Engineer: The target is zebrafish NUDT18, an 8-oxo-dGDP phosphatase, and the binder is a nanobody, numbered sequentially rather than by an antibody scheme.

Target sequence: MDSQSSILEENLEKILRGEGLEFDSVAEQVDPVTLRKNVCYIVGAVIFNSKEEVLMVQEAKRECYGRWYLPAGRMEECESILEALQREVREEAGIDCQPITLLLVQEQGPRWVRFIFLAEETGGSLKTTAEADDESLQAHWWDRKSPLPLRAHDILSLIDAGLKYRRNPWFPVTQPVDFPCHVVCQRLFLTFISSRADADDRLWLLMSNNNTSHHPRLPIVVSFRTYISKAVSKLIEDCMPSSYISVHIRGILGVQHNGRIPGKTDGICFNTLVLLENTEEGAEIGSPPSLETDCYRWQEVTNQGLKAKIIERIKDGSVLPFQSL

Starting nanobody: AVQLQASGGGFVQPGGSLRLSCAASGFTFSYYAMGWFRQAPGKEREFVSAISGSGRRTYYADSVKGRFTISRDNSKNTVYLQMNSLRAEDTATYYCAKDIFGYSYGLTEEYFDYWGQGTQVTVSS

The two are predicted to dock like this:
């Protein structure tokens, strides 16, 4: 028990640091996803210069010709997420960049995911109209005040998120890590917290039972035909008396992706922080919800340092934002 | 049920000070960020300030930075807004709100799921 707890604690620390874990606990009955066949991944960049002007590209596509947008585009086969970002910024804006952090992950079910990065210019030169092609017409630094015909206004909140993070970071640098995954899924850092007026909070994590493993593992939920965020709610409904439980997806601790083998490693694993709360009024519940299955169990976090780190992340909201569109 | 009760508004002369309070119940207060918004007559509601569940992270609209201070007391389930060097343009109904995600990264109304009834602040000579 104590040696298993030590290994579990080490794995939890890795997840909290954004390092990731080997991906080995997904049901084999689910076929691998394939980039550009049944999933579409988009990368987009928020890049500021020293005057806090934002890098913009002028669209060359006929339906939005001459309108302006962030550098953005689809990932291609055999790319990492970071490689796709750097390629798109170079192709559309002529700028070399270094990714700083993910700012936001957006999703419309398991088939469409957009990764927005804060990045910095490291070289290259702005694309001019003489260099116009099918990717873009030109690139400019926008002062965020002058009138500019935008392709869509969705980027305004993304630019604001980038500016806020640049001025006052509120979550640790979070970048995708190089781990293969064959499906779109979430590894759940699923917490229940018992609060009492005159006692320290108690913290439980939901763990998978696995008869073939010597170590407890975090649950994995696969998105099949619904929004990625809704897979968490389905797990709760399937294994708990969910009518008295509030489910709060707080954000992402890390992103795992490799992309090197088309049709085999095109998946993404999100390490997702979830907070469960009891919706009953007036009484504190000292124990986590009863489990209606033996597939999972509650594990109390008794290591005070680890408990404090997890609670601090929750209390400070220090997690990468995750948005369902 | 989540309840937010804002108080402490009133009439004050320019350059004066007020302290707003928002008492919260119905949720585990220290695990959620809180925000203050304001709405002047005929205007849209605008963001004023936000504070993380721990109280360690704060954010301010440019119009109030340096003059307003947000704080919280998690033992009393209360968030505060200390407003100093008040100006006529600070006249508004002030609303406290609970953040859905713990610390609002959008700073817009859509990231706050429960709202207090508001308290009136009037700055006039």
């Amino acid at each position: 028990m104590d040696s298993q707890s030590s290994i579990l604690e080490e794995n939890l620390e890795k997840i909290l640091r954004g390092e990731g874990l080997e991906f080995d606990s997904v049901a084999e009955q689910v076929d691998p996803v394939t980039l550009r066949k049944n999933v579409c991944y988009i990368v987009g960049a928020v890049i500021f210069n020293s005057k806090e002007e934002v890098l913009m590209v002028q669209e060359a596509k006929r339906e939005c010709y001459g309108r302006w947008y962030l550098p953005a585009g689809r990932m291609e086969e055999c790319e990492s997420i970071l490689e796709a970002l750097q390629r798109e910024v170079r192709e559309e804006a002529g700028i070399d960049c270094q990714p700083i952090t993910l700012l936001l992950v957006q999703e419309q079910g398991p088939r469409w995911v957009r990764f927005i990065f804060l990045a910095e210019e490291t070289g290259g030169s702005l694309k001019t109209t003489a260099e116009a092609d099918d990717e873009s017409l030109q690139a400019h630094w926008w002062d965020r005040k002058s009138p500019l015909p935008l392709r869509a206004h969705d980027i305004l909140s993304l630019i604001d998120a980038g500016l806020k993070y640049r001025r006052n970071p509120w979550f640790p640098v979070t970048q995708p890590v190089d781990f293969p995954c064959h499906v779109v899924c979430q590894r759940l850092f699923l917490t229940f917290i018992s609060s009492r007026a005159d006692a320290d909070d108690r913290l439980w994590l939901l763990m998978s039972n696995n008869n073939t493993s010597h170590h407890p593992r975090l649950p994995i939920v696969v998105s099949f035909r619904t929004y990625i965020s809704k897979a968490v709610s389905k797990l709760i409904e399937d294994c708990m008396p969910s009518s008295y439980i509030s489910v709060h997806i707080r954000g992402i601790l890390g992103v795992q992706h490799n992309g090197r083998i088309p049709g085999k490693t095109d998946g993404i694993c999100f390490n997702t922080l979830v907070l469960l709360e009891n919706t009953e009024e007036g009484a504190e519940i000292g124990s986590p919800p009863s489990l209606e299955t033996d597939c999972y169990r509650w594990q109390e976090v008794t290591n005070q340092g680890l408990k404090a780190k997890i609670i601090e992340r929750i209390k400070d909201g220090s997690v990468l934002p995750f948005q369902s569109l | 049920a989540v309840q937010l009760q804002a108080s402490g508004g009133g009439f004050v002369q320019p350059g004066g000070s007020l302290r707003l309070s928002c008492a919260a119940s119905g949720f585990t207060f220290s695990y959620y960020a809180m925000g203050w918004f304001r709405q002047a007559p005929g205007k849209e509601r605008e963001f004023v300030s936000a504070i993380s569940g721990s109280g360690r992270r704060t954010y301010y609209a440019d119009s109030v930075k340096g003059r307003f201070t947000i704080s919280r007391d998690n033992s009393k389930n209360t968030v505060y807004l200390q407003m100093n060097s008040l100006r006529a343009e600070d006249t508004a109904t002030y609303y406290c709100a609970k953040d859905i995600f713990g610390y609002s990264y959008g700073l817009t109304e859509e990231y706050f799921d429960y709202w207090g009834q508001g308290t009136q602040v009037t700055v006039s000579s």

What site does it cover?

Analyst: A surface of helices, strands and loops. In the nanobody's CDR1, Tyr31 lies against target Ile193, Ile311, Ile314 and Lys315. In CDR2, Gly53 and Ser54 hydrogen-bond backbone to backbone with target Lys315, while Arg56 pairs with target Glu312 and Asp316. CDR3 reaches target Lys164, Trp170, Arg250 and Pro321. All structures and outcomes here are computed predictions, with no binding measurements behind them.

Engineer: The first step is A1Q+Y59D. How does it fare?

Analyst: It is predicted to be advantageous and becomes the reference, the design that further substitutions build on. Framework position 1 has no lasting target contact. In CDR2, Asp59 rests against target Lys164 as the tyrosine did, but brings a complementary charge. That is a plausible explanation, though neither substitution is tested alone.

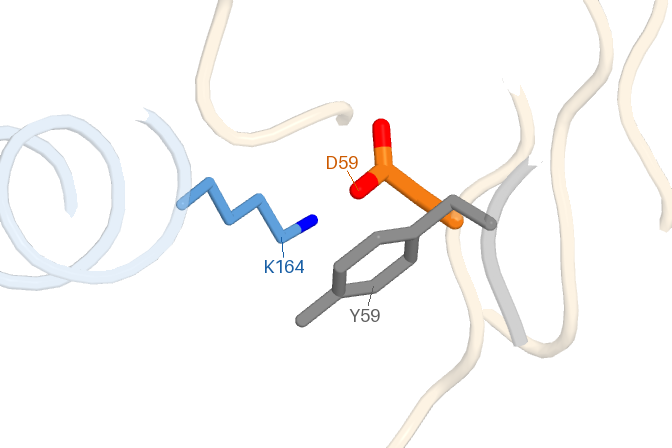
Y59D beside target Lys164, with the old side chain gray, the new one orange and the target blue. Here and below, any dashes link polar atoms that lie close in one sampled model; the text counts only contacts that most of the models share.

Engineer: What about S75A, in the framework?

Analyst: It is predicted to be tolerated, with no real change, so the reference stays. Neither serine nor alanine engages the target here, and the contacts that rearrange elsewhere bring no net benefit.

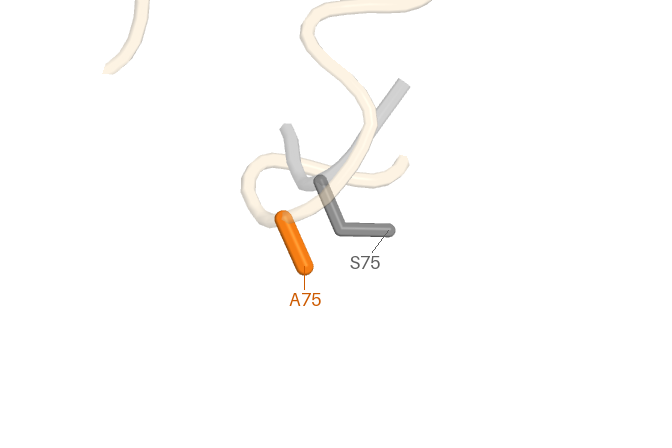
S75A, with no target residue near enough to draw.

Engineer: And S75A+T93V+L107E?

Analyst: The prediction is neutral, and none is kept. The framework positions 75 and 93 stay out of the interface. In CDR3, Leu107 only grazes target Lys164, whereas Glu107 forms a salt bridge with it. The glutamate also lies against target Asp160, so repulsion may offset the attraction.

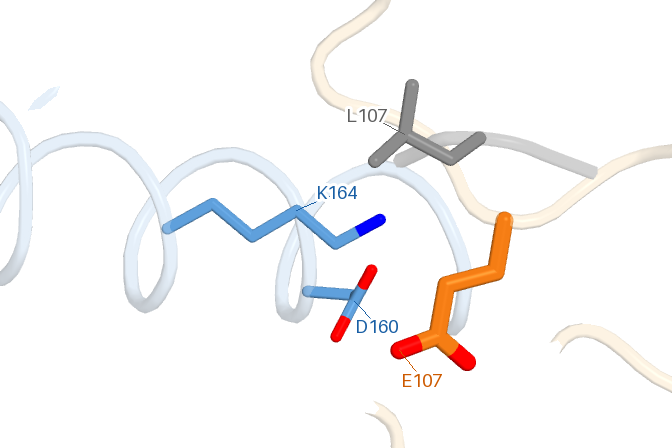
L107E with target Asp160 and Lys164.

Engineer: What does P14A+A23T+S30K do?

Analyst: It brings neither a predicted gain nor a loss, leaving the reference as it is. Only position 30, in CDR1, meets the target. Serine there brushes target Lys315; lysine bridges to target Asp201 but also presses against the positive Lys315. Again, a new charge meets both a partner and a like charge, which may cancel.

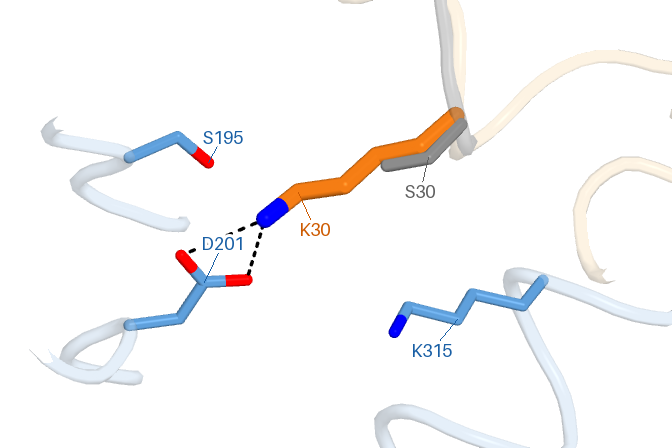
S30K with target Ser195, Asp201 and Lys315.

Engineer: How does S104M, in CDR3, compare?

Analyst: It is predicted to destabilize the complex, so serine stays. In the reference, Ser104 hydrogen-bonds to the backbone of target Val319 and sits against Pro321. Methionine has no hydroxyl and finds no steady contact in exchange. This suggests that a small polar side chain fits this part of the loop better than a long hydrophobic one.

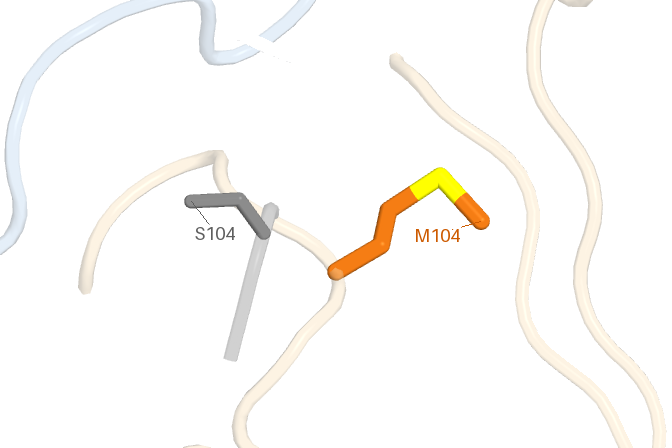
S104M, with the old binder laid onto the new pose and no target residue near enough to draw.

Engineer: What happens with T28K+E109D?

Analyst: That step is a predicted gain, and both substitutions enter the reference. In CDR1, Thr28 only skims target Ser195 and Glu277, while Lys28 lies against Ile193, perhaps using the hydrocarbon stretch of its longer side chain. CDR3 position 109 has no persistent contact with either acid in place. The new packing may explain the gain, but the pair is never separated.

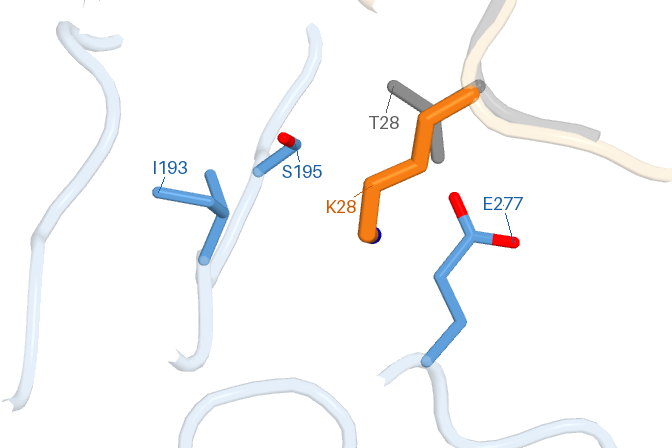
T28K with target Ile193, Ser195 and Glu277.

Engineer: And the framework pair A6E+S75A?

Analyst: It is predicted to be tolerated without improving anything, and is not carried forward. Neither position holds on to the target. Elsewhere, binder Arg57 switches backbone partners and Asp59 loses a salt bridge that it makes to target Lys164 in the reference, with no evident net effect.

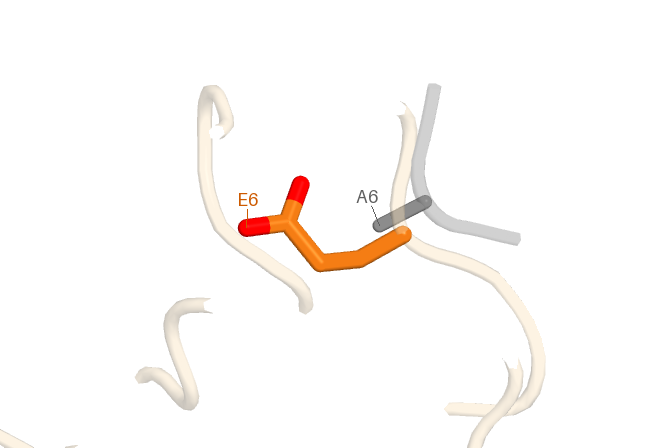
A6E, with no target residue within drawing distance.

Engineer: What comes of F11L+G35S?

Analyst: A predicted loss, so both are dropped. Neither framework position 11 nor CDR1 position 35 has a steady target contact, before or after. Binder Phe101 loses its backbone hydrogen bond to target Arg250, and Arg57 rearranges. An indirect effect on loop shape is possible, but the contacts don't establish the cause.

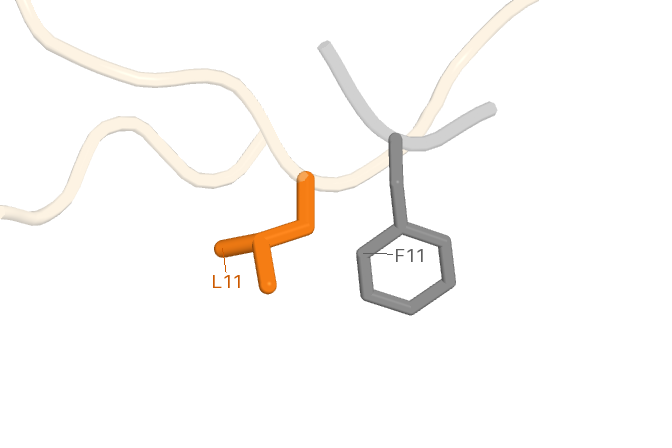
F11L, with no target residue close enough to show.

Engineer: How about S49G+F101W+Y105F?

Analyst: The combination is predicted to be damaging, and the reference holds. Framework position 49 stays clear of the target. In CDR3, Phe101's backbone bond to target Arg250 gives way to a glancing contact between Trp101 and target Ile249. Tyr105 lies on target Trp170 and Pro321, whereas Phe105 keeps Pro321 but leaves Trp170 for Leu104, Ser157, Leu158 and Ala161. The whole pose shifts, and new bonds from CDR1 apparently don't compensate. No single substitution can be blamed.

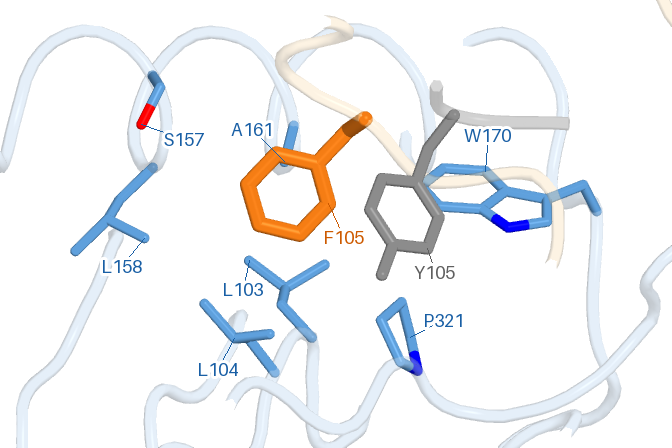
Y105F, with the old binder laid onto the new pose, among target residues including Leu104, Ala161, Trp170 and Pro321.

Engineer: What does A6E+K43E+S75A give?

Analyst: No appreciable predicted change, so none is adopted. All are framework positions without steady target contacts. CDR3 trades some contacts around target Lys164, but the added negative charge has no direct partner.

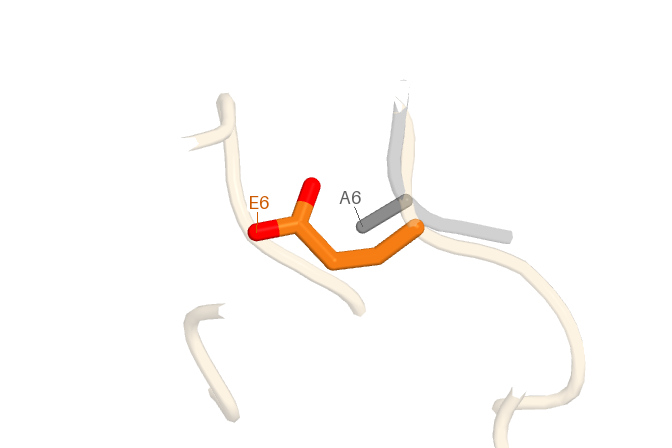
A6E, with no target residue near enough to appear.

Engineer: And L107D on its own?

Analyst: It is predicted to be tolerated, level with the reference, so leucine remains. Leu107 now rests against target Lys164, and aspartate replaces that packing with a salt bridge. As with glutamate earlier, the bridge brings no advantage, perhaps because it only repays the lost packing and the cost of taking water away from the charges.

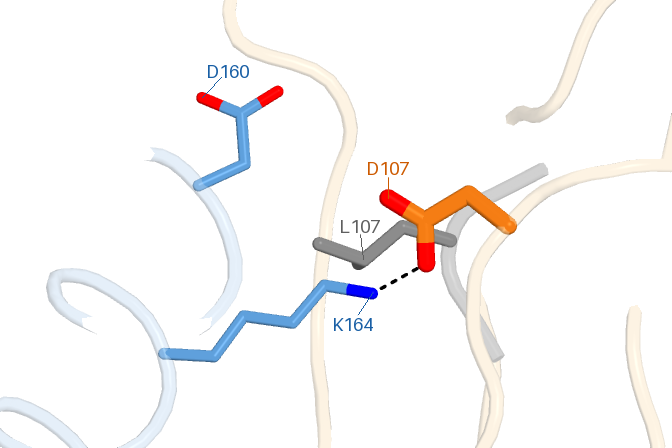
L107D with target Asp160 and Lys164.

Engineer: How does A6E+P14A+S49G+K98R+F101W fare?

Analyst: It is predicted to stabilize the complex, and all five substitutions join the reference. The framework changes make no steady target contacts. In CDR3, Lys98 has none either, but Arg98 forms a salt bridge with target Glu277, which binder Tyr32 lets go. Trp101 spreads its larger ring over target Pro321, Phe322 and Gln323 and hydrogen-bonds to the Phe322 backbone. Binder Ile100 takes over the backbone bond to target Arg250 that Phe101 made.

The CDR3 changes are the likeliest contributors, though neither is isolated. S49G+F101W was also part of a predicted loss alongside Y105F, so tryptophan's fit seems to depend on the surrounding sequence.

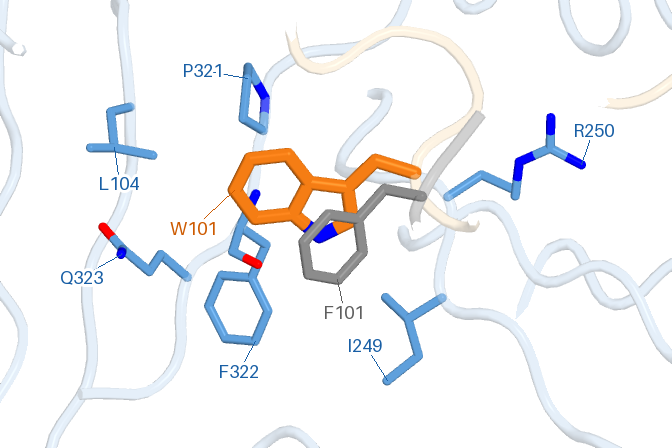
F101W among target residues including Arg250, Pro321, Phe322 and Gln323.

Engineer: What about Y111Q, in CDR3?

Analyst: The predicted effect is neutral, and the reference keeps tyrosine. Tyr111 leans on target Gln323 and hydrogen-bonds to the backbone of Ser324, while glutamine holds neither contact. These interactions near the end of the target chain therefore appear dispensable.

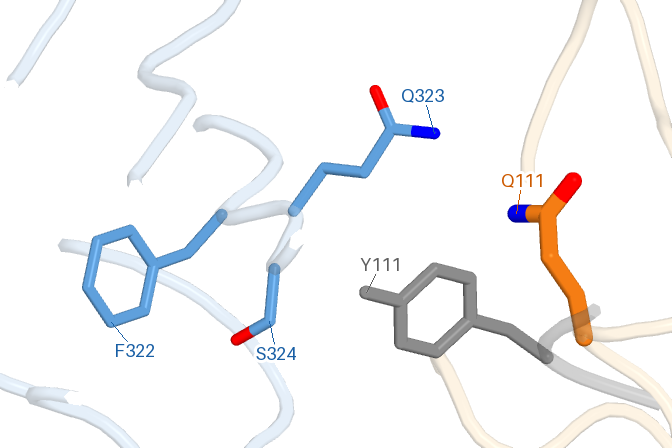
Y111Q with target Phe322, Gln323 and Ser324.

Engineer: And G53Q+R98H?

Analyst: That is a large predicted loss, and neither is kept. The binder can no longer be placed reliably, so only the old contacts offer clues. Gly53 bonds backbone to backbone with target Lys315, a close approach that may leave no room for glutamine. Histidine is shorter than arginine and mostly uncharged, so it probably cannot keep the bridge from position 98 to target Glu277. Either or both could be responsible.

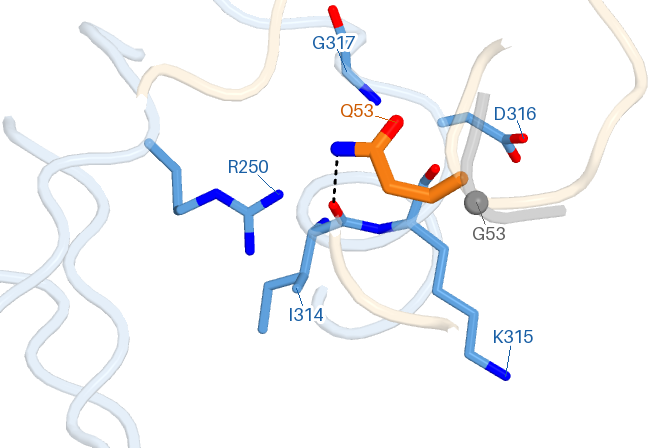
G53Q with target residues including Ile314, Lys315 and Asp316.

Engineer: Which design is best overall?

Analyst: The one carrying A1Q+A6E+P14A+T28K+S49G+Y59D+K98R+F101W+E109D. It shows a large predicted gain over the start, and its interface is modelled with confidence.

Final nanobody: QVQLQESGGGFVQAGGSLRLSCAASGFKFSYYAMGWFRQAPGKEREFVGAISGSGRRTDYADSVKGRFTISRDNSKNTVYLQMNSLRAEDTATYYCARDIWGYSYGLTDEYFDYWGQGTQVTVSS

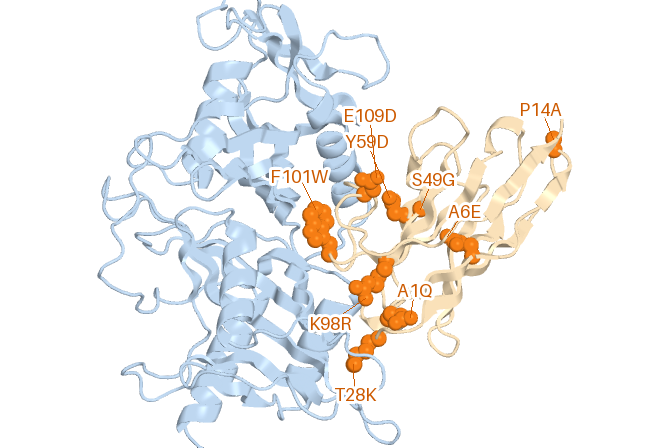
The final complex, with the target pale blue, the binder pale orange and side chains that differ from the start as orange spheres.

Engineer: So what does this target want from a binder?

Analyst: The predictions favor aromatic packing supported by backbone hydrogen bonds and well-placed charges. Binder Tyr31 covers the isoleucine patch around target Ile193, with the long Lys28 alongside. Tyr103 and Tyr105 lie against target Trp170, and Trp101 covers target Pro321 to Gln323. For charges, they favor Arg56 at target Glu312 and Asp316, Asp59 at target Lys164, and Arg98 at target Glu277. These preferences rest on modelled contacts or grouped substitutions rather than single changes.

They also favor keeping a small polar residue at binder position 104 and, less certainly, glycine at 53. Avoid Met104 and the combinations G53Q+R98H, F11L+G35S and S49G+F101W+Y105F. Expect little from a lysine at binder position 30 or an acid at 107, where the target presents positive and negative residues side by side.